A methionine on a strand, just ahead of a loop phenylalanine, marks this site on a TfoX N-terminal domain-containing protein from the Parcubacteria group. The binder is an antibody Fv. Every structure and binding outcome here is computed, and none is measured.

Target sequence: MSTSAEYTDYVLDQLSSLGVIHTSKMFGGVLLIIYGTQLGVIIEDILYFKVTAPELQTKLQTQGSQQFTYTRKDKEEPVVIKNWWSVPEEILEDRDKVVDLANITLGREDL

Starting Fv: VH: DVQLQESGPSLVKPSQTLSLTCSVTGDVDSVAFWSWIRKFPGNRLEYMGYVHIDGNTLYNPSLKSRISITRDTSKNQYYLDLNSVTTEDTATYYCANDDLDYWGQGTLVTVSA VL: DIVLTQSPATLSVTPGNSVSLSCRASQSVYNALHWYQQKSHESPRLLIKYVKYLESGIPSRFSGSGSGTDFTLSINSVETEDFGMYFCQQSIERPLTFGGGTKLEIK

Here is the predicted structure of the unmutated complex.
């Protein structure tokens, strides 16, 4: 079970003030695209944003965010996708906070 | 890391279809779509479009009547077709990942009679 | 389409000196502005994302600044390996567009 439609609809509603978000199936999840740019991905009912700024990564990590990881059969160690960071529940549940975070990651606002 | 390699003919006659293949390897599972970009003589870069792994496409409007980008995910290959070419389509063609941080080496395609 | 205008077209510099390259957008791209380097016979190499964030492996002598419509790439103490073409690119709207480039060459 990769991602529920209910969770996806919830995320899209929380982000609705950003504009039109296109979704596409990605292998193992749901990709979120706005204005031709990857915003993030939903994998196993967890929202990840593409977070490039190291200061923001550190701040999110103190709030419980984790990098996306997965296991490959041919590796003993998990593979880490460095810029995909989970959106903490406390941020996702607050529409103003999750929209602010999204705008920072899209380059629409400063950190 | 992702590795990309373009392949196809280096010479195409006007009015024919330019067809190229992008073969990708490495950490490809997290790449949502694959892009084509070209660089003209004189160093102008043009984003041509992408194909998503589910088959959906987005094309530069300047090309939309002539361009087709398709995929075969079982082979990790992504294809560019550009119809009805003219000498103005002479360029180095690149494929790249969704973030445009991994690019192929590029292939020069000359359109000449 | 958003037009990115880079200046100067060619910049001649003696290694060890510092330079700044300009990129101006025809409308605001906010902070969704990125910089690439392309050396002869190579593919473009991403240097900086979102104005100021250096990609892994890029030397700290590279930096970026600006917002909205006016952006600058700075190279402190240019090294011989830095000569080549530099392009800016916006990602705020489709189609994605690149600047016309600045050629950095030895004086």
């Amino acid at each position: 079970m990769s991602t529920s439609a209910e969770y996806t609809d919830y995320v899209l509603d929380q982000l609705s003030s950003l504009g039109v978000i296109h979704t596409s199936k990605m292998f193992g999840g749901v990709l979120l695209i706005i204005y031709g740019t990857q915003l993030g991905v939903i994998i196993e009912d967890i929202l990840y944003f593409k977070v490039t700024a190291p200061e923001l990564q550190t701040k999110l990590q103190t709030q419980g965010s984790q990098q996306f990881t997965y296991t490959r059969k041919d590796k003993e160690e998990p593979v880490v996708i460095k810029n995909w960071w989970s959106v903490p529940e406390e941020i996702l549940e607050d529409r103003d906070k999750v929209v602010d975070l999204a705008n920072i990651t899209l380059g629409r606002e400063d950190l | 890391d992702v590795q990309l390699q373009e392949s196809g003919p280096s010479l195409v006659k006007p009015s024919q279809t330019l067809s190229l293949t992008c073969s990708v390897t490495g950490d490809v599972d997290s790449v949502a779509f694959w892009s084509w970009i070209r660089k003209f003589p004189g160093n102008r870069l043009e984003y041509m479009g992408y194909v998503h792994i589910d088959g959906n496409t987005l094309y530069n409007p300047s090309l939309k009547s002539r361009i087709s980008i398709t995929r075969d995910t079982s082979k990790n290959q992504y294809y560019l077709d550009l119809n009805s070419v003219t000498t103005e389509d002479t360029a180095t063609y690149y494929c790249a990942n969704d973030d445009l941080d991994y690019w192929g080496q590029g292939t020069l395609v000359t359109v000449s009679a | 389409d958003i037009v990115l205008t880079q200046s100067p077209a060619t910049l001649s510099v003696t290694p060890g000196n510092s330079v700044s390259l300009s990129c101006r957008a025809s409308q605001s791209v906010y902070n969704a502005l990125h910089w690439y380097q392309q050396k002869s016979h190579e593919s473009p190499r991403l240097l900086i994302k979102y104005v100021k964030y250096l990609e892994s492996g890029i030397p700290s002598r590279f930096s970026g600044s600006g917002s909205g419509t006016d952006f600058t790439l700075s190279i402190n103490s240019v090294e011989t390996e830095d000569f080549g073409m530099y392009f800016c690119q916006q990602s705020i709207e489709r189609p994605l567009t690149f600047g016309g480039g600045t050629k950095l060459e030895i004086k």

HC and LC denote the binder's heavy and light chains, each numbered sequentially. Each candidate is compared with the parent sequence, the best design so far.

What happens when HC A32->M, HC D99->Q and LC Y53->F come together? A32 rests on target M26 and L31, D99 forms a salt bridge with target K50, and Y53 lies against target A53 and P54.

Prediction: The modelled interface deteriorates sharply, with no reliable placement of the Fv. Losing the salt bridge may contribute, but no mutation is isolated.

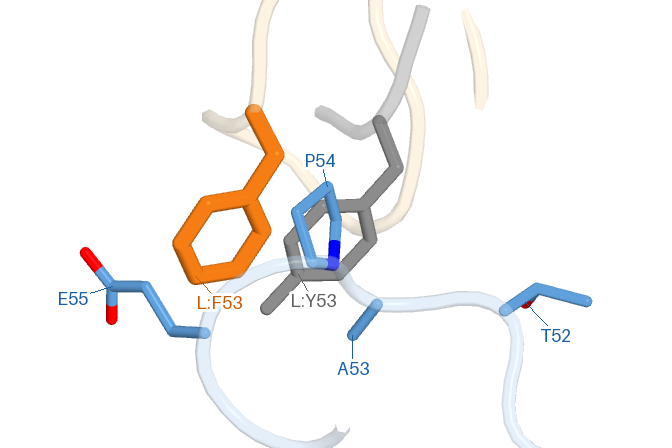
LC Y53->F is shown near target T52, A53, P54 and E55, with the old side chain gray, the new one orange and target residues blue. These views use one predicted model apiece and draw its polar contacts as dashes; only those that persist from model to model count as bonds in the text.

Can HC I53->F stand in for the isoleucine that contacts target M26?

Prediction: This mutation is predicted to impair binding severely. The complex becomes uncertain, perhaps because a rigid ring cannot fit where the branched chain does.

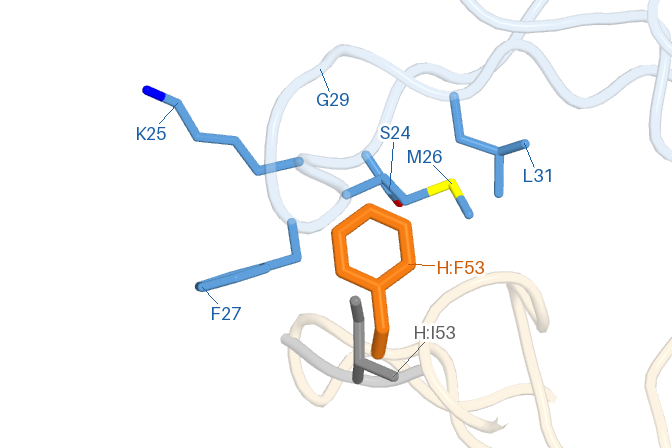
HC I53->F is overlaid on the parent's pose near target S24, M26 and L31.

How does the LC respond to N31->Q, Y50->H and I92->V? N31 hydrogen-bonds to target D110 and the G107 backbone, Y50 contacts G107, and I92 contacts target R108.

Prediction: The modelled interaction gets weaker. Q31 has no lasting contact, while H50 and V92 only graze target L106 and Y35, respectively. Together they appear to release the target's C-terminal loop.

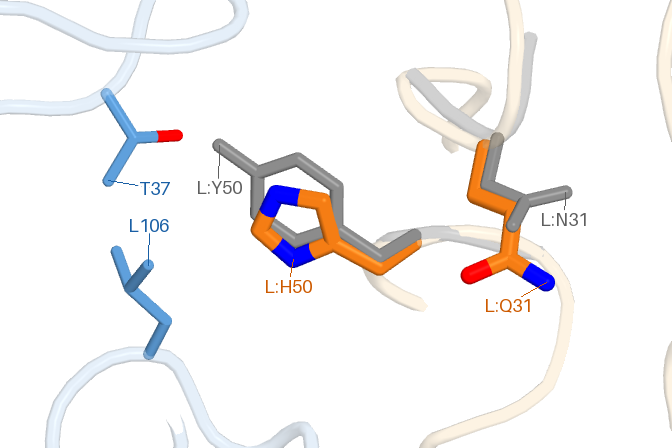
LC Y50->H and N31->Q appear with target T37 and L106, the parent overlaid on the new pose.

What does a hydroxyl do in HC F33->Y, where the ring brushes target G36 and Q38?

Prediction: It is predicted to be strongly deleterious, leaving no dependable pose. There may be little room to enlarge this ring.

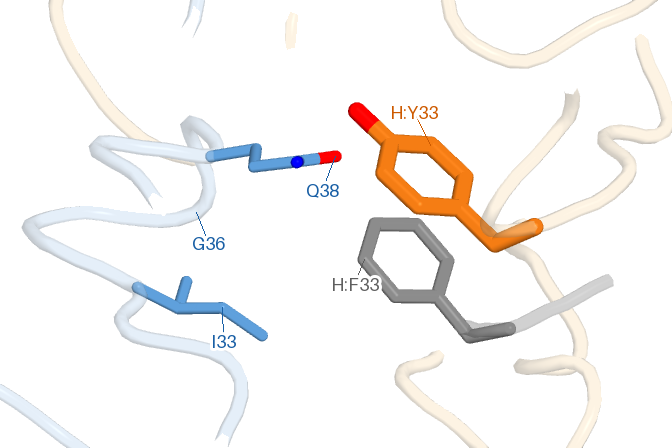
HC F33->Y is shown with target I33, G36 and Q38.

Does length matter in HC D54->E, where the aspartate just reaches target S24 and K25?

Prediction: The mutation is expected to reduce affinity. E54 lies more fully against K25, so the contacts do not explain the loss.

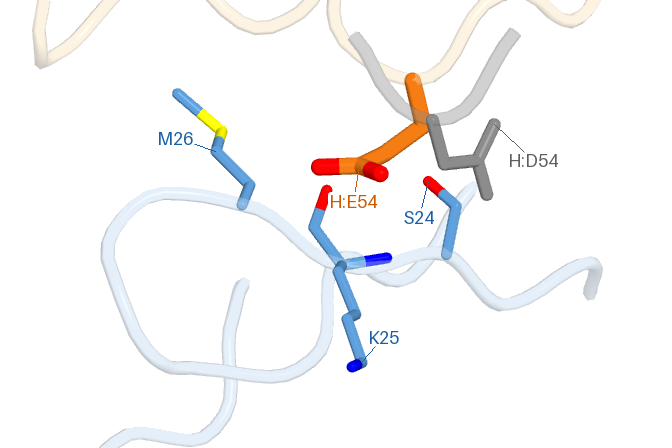
HC D54->E appears beside target S24, K25 and M26.

What follows from HC D98->A, at a residue that skims target Q38?

Prediction: The modelled interface deteriorates. A98 makes no consistent target contact. The aspartate may help shape CDR-H3, though the contacts cannot establish that.

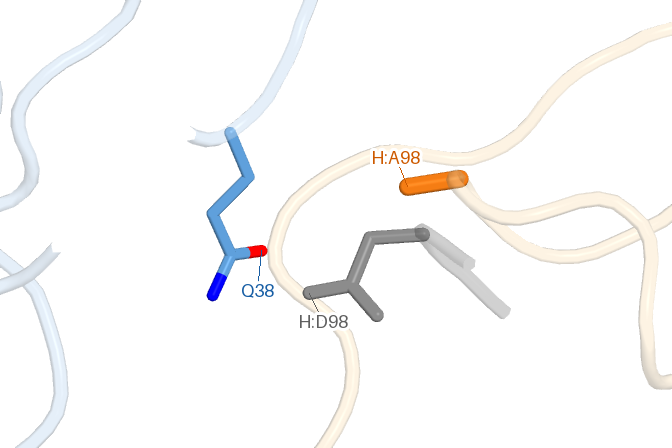
HC D98->A is shown with target Q38.

How do HC D29->W and A32->L fare in CDR-H1? D29 lightly touches target M26 and Y70, while A32 contacts M26 and L31.

Prediction: The modelled interaction gets much stronger, and this candidate becomes the parent sequence. W29 meets target F27 and Y70, and L32 meets M26 and W84. HC F33 also settles against target L31 and I33, and HC Y50 hydrogen-bonds to the target G36 backbone. Covering this hydrophobic patch probably drives the gain, though the two mutations share the credit.

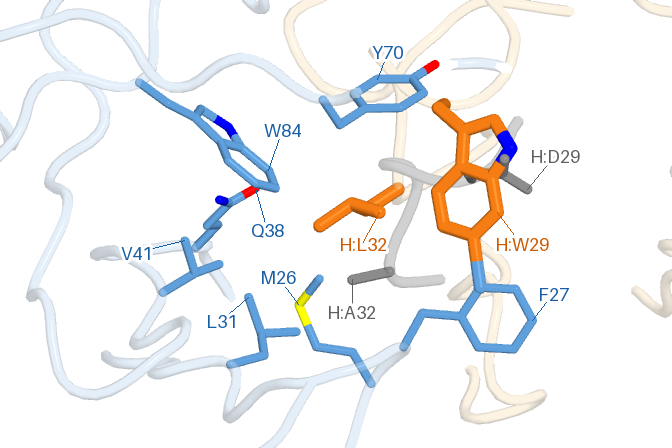
HC D29->W and A32->L are shown with target M26, F27, Y70 and W84.

What about HC Y50->N with HC D54->T? In the new parent, Y50 hydrogen-bonds to the target G36 backbone and D54 to target S24.

Prediction: The pair is predicted to impair binding. N50 loses steady contact and T54 only brushes S24 and K25, suggesting insufficient reach. The salt bridge from HC D27 to target R72 also disappears.

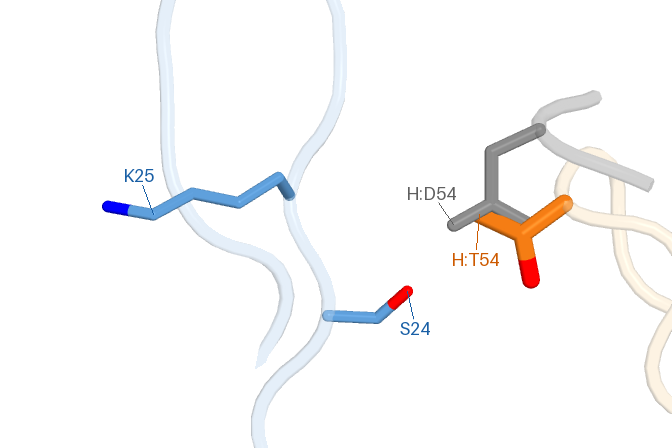
HC D54->T appears beside target S24 and K25.

What does LC R94->S do in place of an arginine that hydrogen-bonds to target T37 and the G36 backbone?

Prediction: A large drop in affinity is expected. S94 still touches G36 and makes a backbone hydrogen bond with target Y35, but HC F33 loses target I33 and HC Y50 loses its G36 bond. The arginine may help seat both chains.

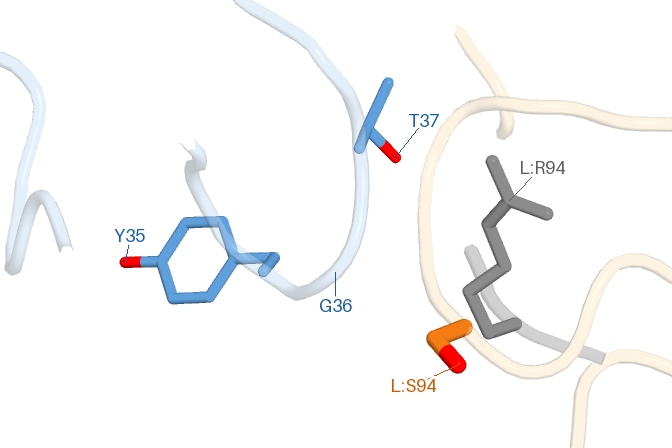
LC R94->S is shown with target Y35, G36 and T37.

How do HC S30->G and LC I92->R combine? S30 grazes target I81, while I92 lies against target R108 and makes a backbone hydrogen bond with it.

Prediction: The modelled interface deteriorates greatly. G30 makes only faint contact, and R92 brings a positive charge close to R108. Repulsion is a likely cause, although glycine could also loosen CDR-H1.

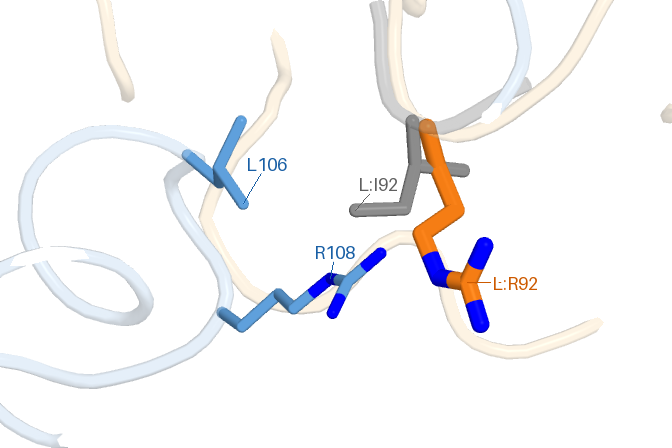
LC I92->R appears near target L106 and R108.

What comes of HC W29->D, L32->G and D54->E? W29 contacts target F27 and Y70, L32 contacts M26 and W84, and D54 hydrogen-bonds to S24.

Prediction: The combination is predicted to be deleterious. D29 touches target I81 instead, and G32 has no stable contact. E54 reaches M26 and hydrogen-bonds to the F27 backbone, apparently too little to replace the lost hydrophobic cover.

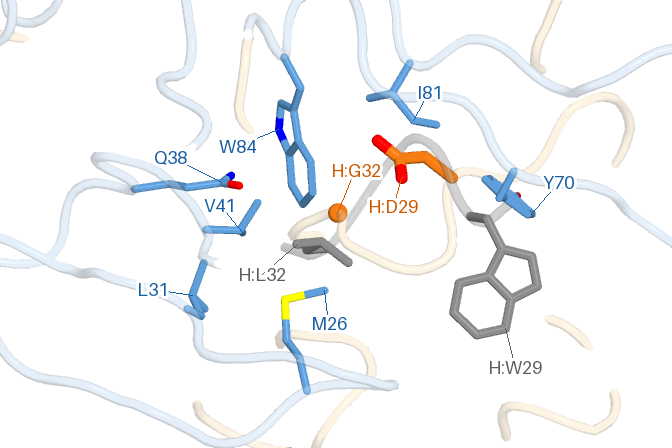
HC W29->D and L32->G are shown with target M26, Y70, I81 and W84.

How does the interface take HC D99->M, LC Y53->F and LC R94->I? D99 pairs with target K50, Y53 lies along target A53 to E55, and R94 hydrogen-bonds to target G36 and T37.

Prediction: Modelled binding is badly impaired, and no trustworthy pose emerges. All three mutations remove polar groups, so lost charge pairing and hydrogen bonds are plausible causes.

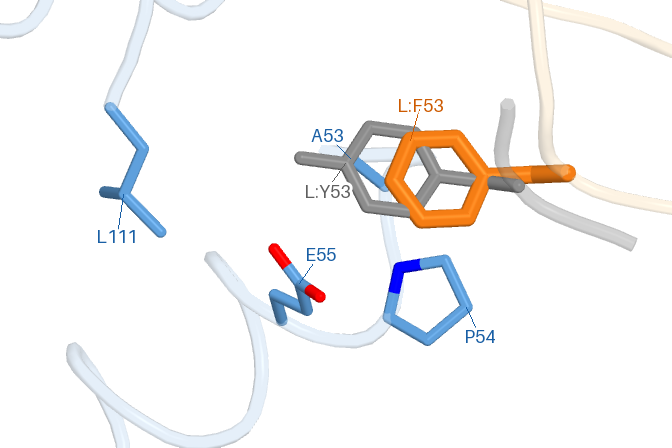
LC Y53->F appears with target A53, P54 and E55.

What is the effect of HC W29->T with LC Y50->V? W29 rests against target F27 and Y70, while Y50 contacts target G107 and hydrogen-bonds to the T105 backbone.

Prediction: The modelled interaction gets far weaker, with the Fv's position unresolved. The small replacements probably cannot cover what the rings do, but their effects cannot be separated.

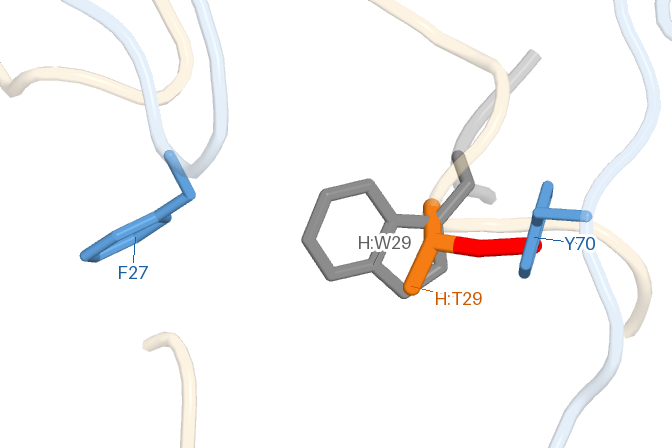
HC W29->T is shown with target F27 and Y70.

How does HC W29->F compare with the tryptophan against target F27 and Y70?

Prediction: The mutation is expected to enhance affinity and joins the parent sequence. F29 keeps both partners and adds target M26, I81 and W84, suggesting that the smaller ring nestles further into the patch. HC D27 trades its salt bridge with target R72 for a hydrogen bond to Y70.

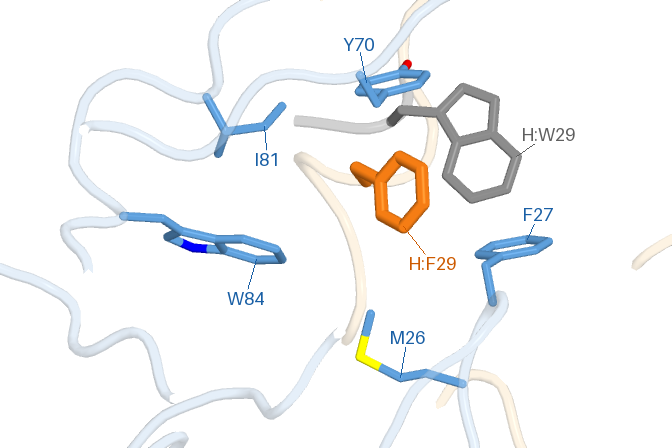
HC W29->F is shown among target M26, F27, Y70, I81 and W84.

What results from HC S30->G with HC F33->W? S30 brushes target I81, and F33 sits against target L31, I33 and Q38.

Prediction: The pair is predicted to be highly deleterious. G30 grazes target W84, W33 shifts to T37 and Q38, and HC F29 loses target M26 and F27. A bulkier ring, a more flexible backbone or both may displace the loop.

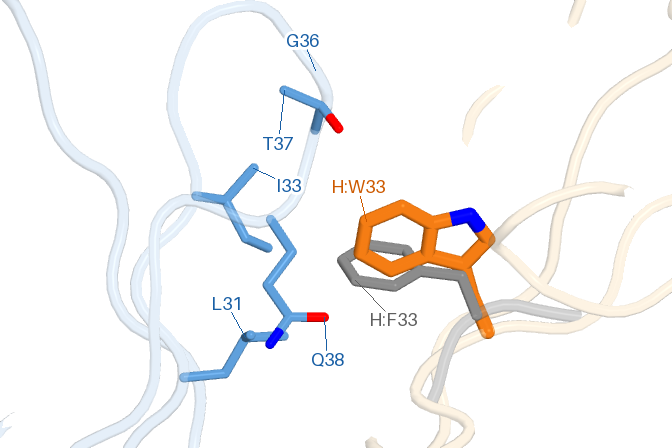
HC F33->W appears with target L31, I33, T37 and Q38.

Where do HC L32->I and LC R94->Q lead? L32 contacts target M26 and W84, while R94 only skims target Y35 and G36 in this parent.

Prediction: Modelled affinity falls steeply. I32 keeps M26 but exchanges W84 for L31 and Q38, and HC F29 loses target F27. Q94 hydrogen-bonds to the G36 backbone. Branching nearer the backbone may unsettle CDR-H1, but the arginine's removal could also be responsible.

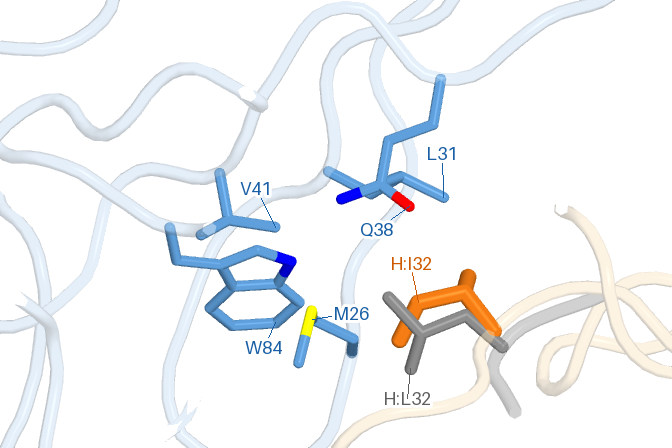
HC L32->I is shown with target M26, L31, Q38 and W84.

What do HC D27->E, HC D54->E and LC I92->F do together? D27 hydrogen-bonds to target Y70, D54 hydrogen-bonds to target S24, and I92 contacts target R108.

Prediction: The modelled interface improves, and all three mutations are kept. E27 retains the Y70 bond and forms salt bridges with target R72 and K75, probably through its longer reach. E54 hydrogen-bonds to S24 and the K25 backbone, and F92 maintains the R108 contacts. None earns individual credit, particularly as D54->E alone is unfavorable in the starting design.

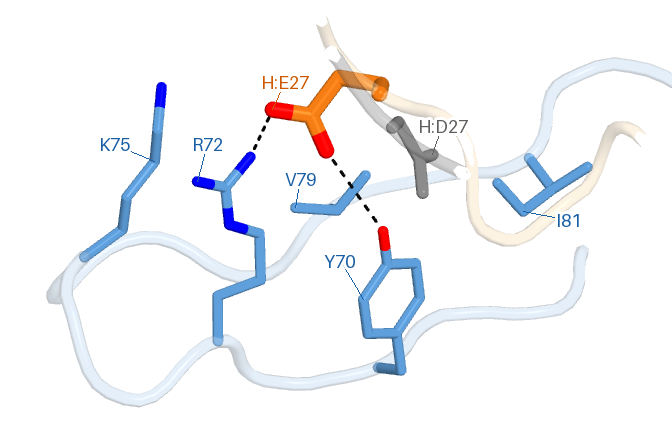
HC D27->E appears with target Y70, R72, K75 and V79.

This candidate is the best overall, with a confidently modelled interface and much stronger predicted binding than the start. It carries HC D27->E, D29->F, A32->L and D54->E, plus LC I92->F.

Final Fv: VH: DVQLQESGPSLVKPSQTLSLTCSVTGEVFSVLFWSWIRKFPGNRLEYMGYVHIEGNTLYNPSLKSRISITRDTSKNQYYLDLNSVTTEDTATYYCANDDLDYWGQGTLVTVSA VL: DIVLTQSPATLSVTPGNSVSLSCRASQSVYNALHWYQQKSHESPRLLIKYVKYLESGIPSRFSGSGSGTDFTLSINSVETEDFGMYFCQQSFERPLTFGGGTKLEIK

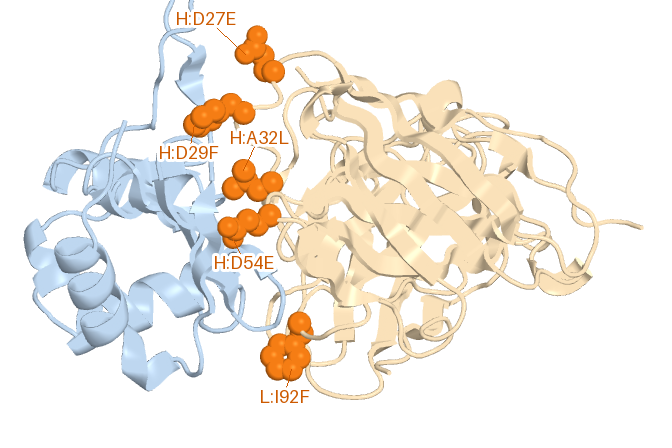
The final complex shows the target in pale blue, the binder in pale orange and the mutated side chains as orange spheres.

The predictions favor a hydrophobic CDR-H1 over the target patch of M26, F27, L31, I33, Y70 and W84. Phenylalanine suits HC 29 and 33, and leucine suits HC 32, with HC I53 beside target M26. Around this core they favor acids facing basic residues: HC E27 at target R72 and K75, and HC D99 at target K50.

The best model also uses HC Y50 and LC R94 to hydrogen-bond to the target G36 backbone. LC N31, Y50 and an uncharged residue at LC 92 hold the target's C-terminal loop, while LC Y53 covers target T52 to E55. Many of these preferences rest on combined mutations.

Single mutations argue against phenylalanine at HC 53, tyrosine at HC 33, alanine at HC 98 and serine at LC 94. More tentatively, the predictions discourage small polar residues at HC 29, glycine at HC 30 or 32, and a positive charge facing target R108.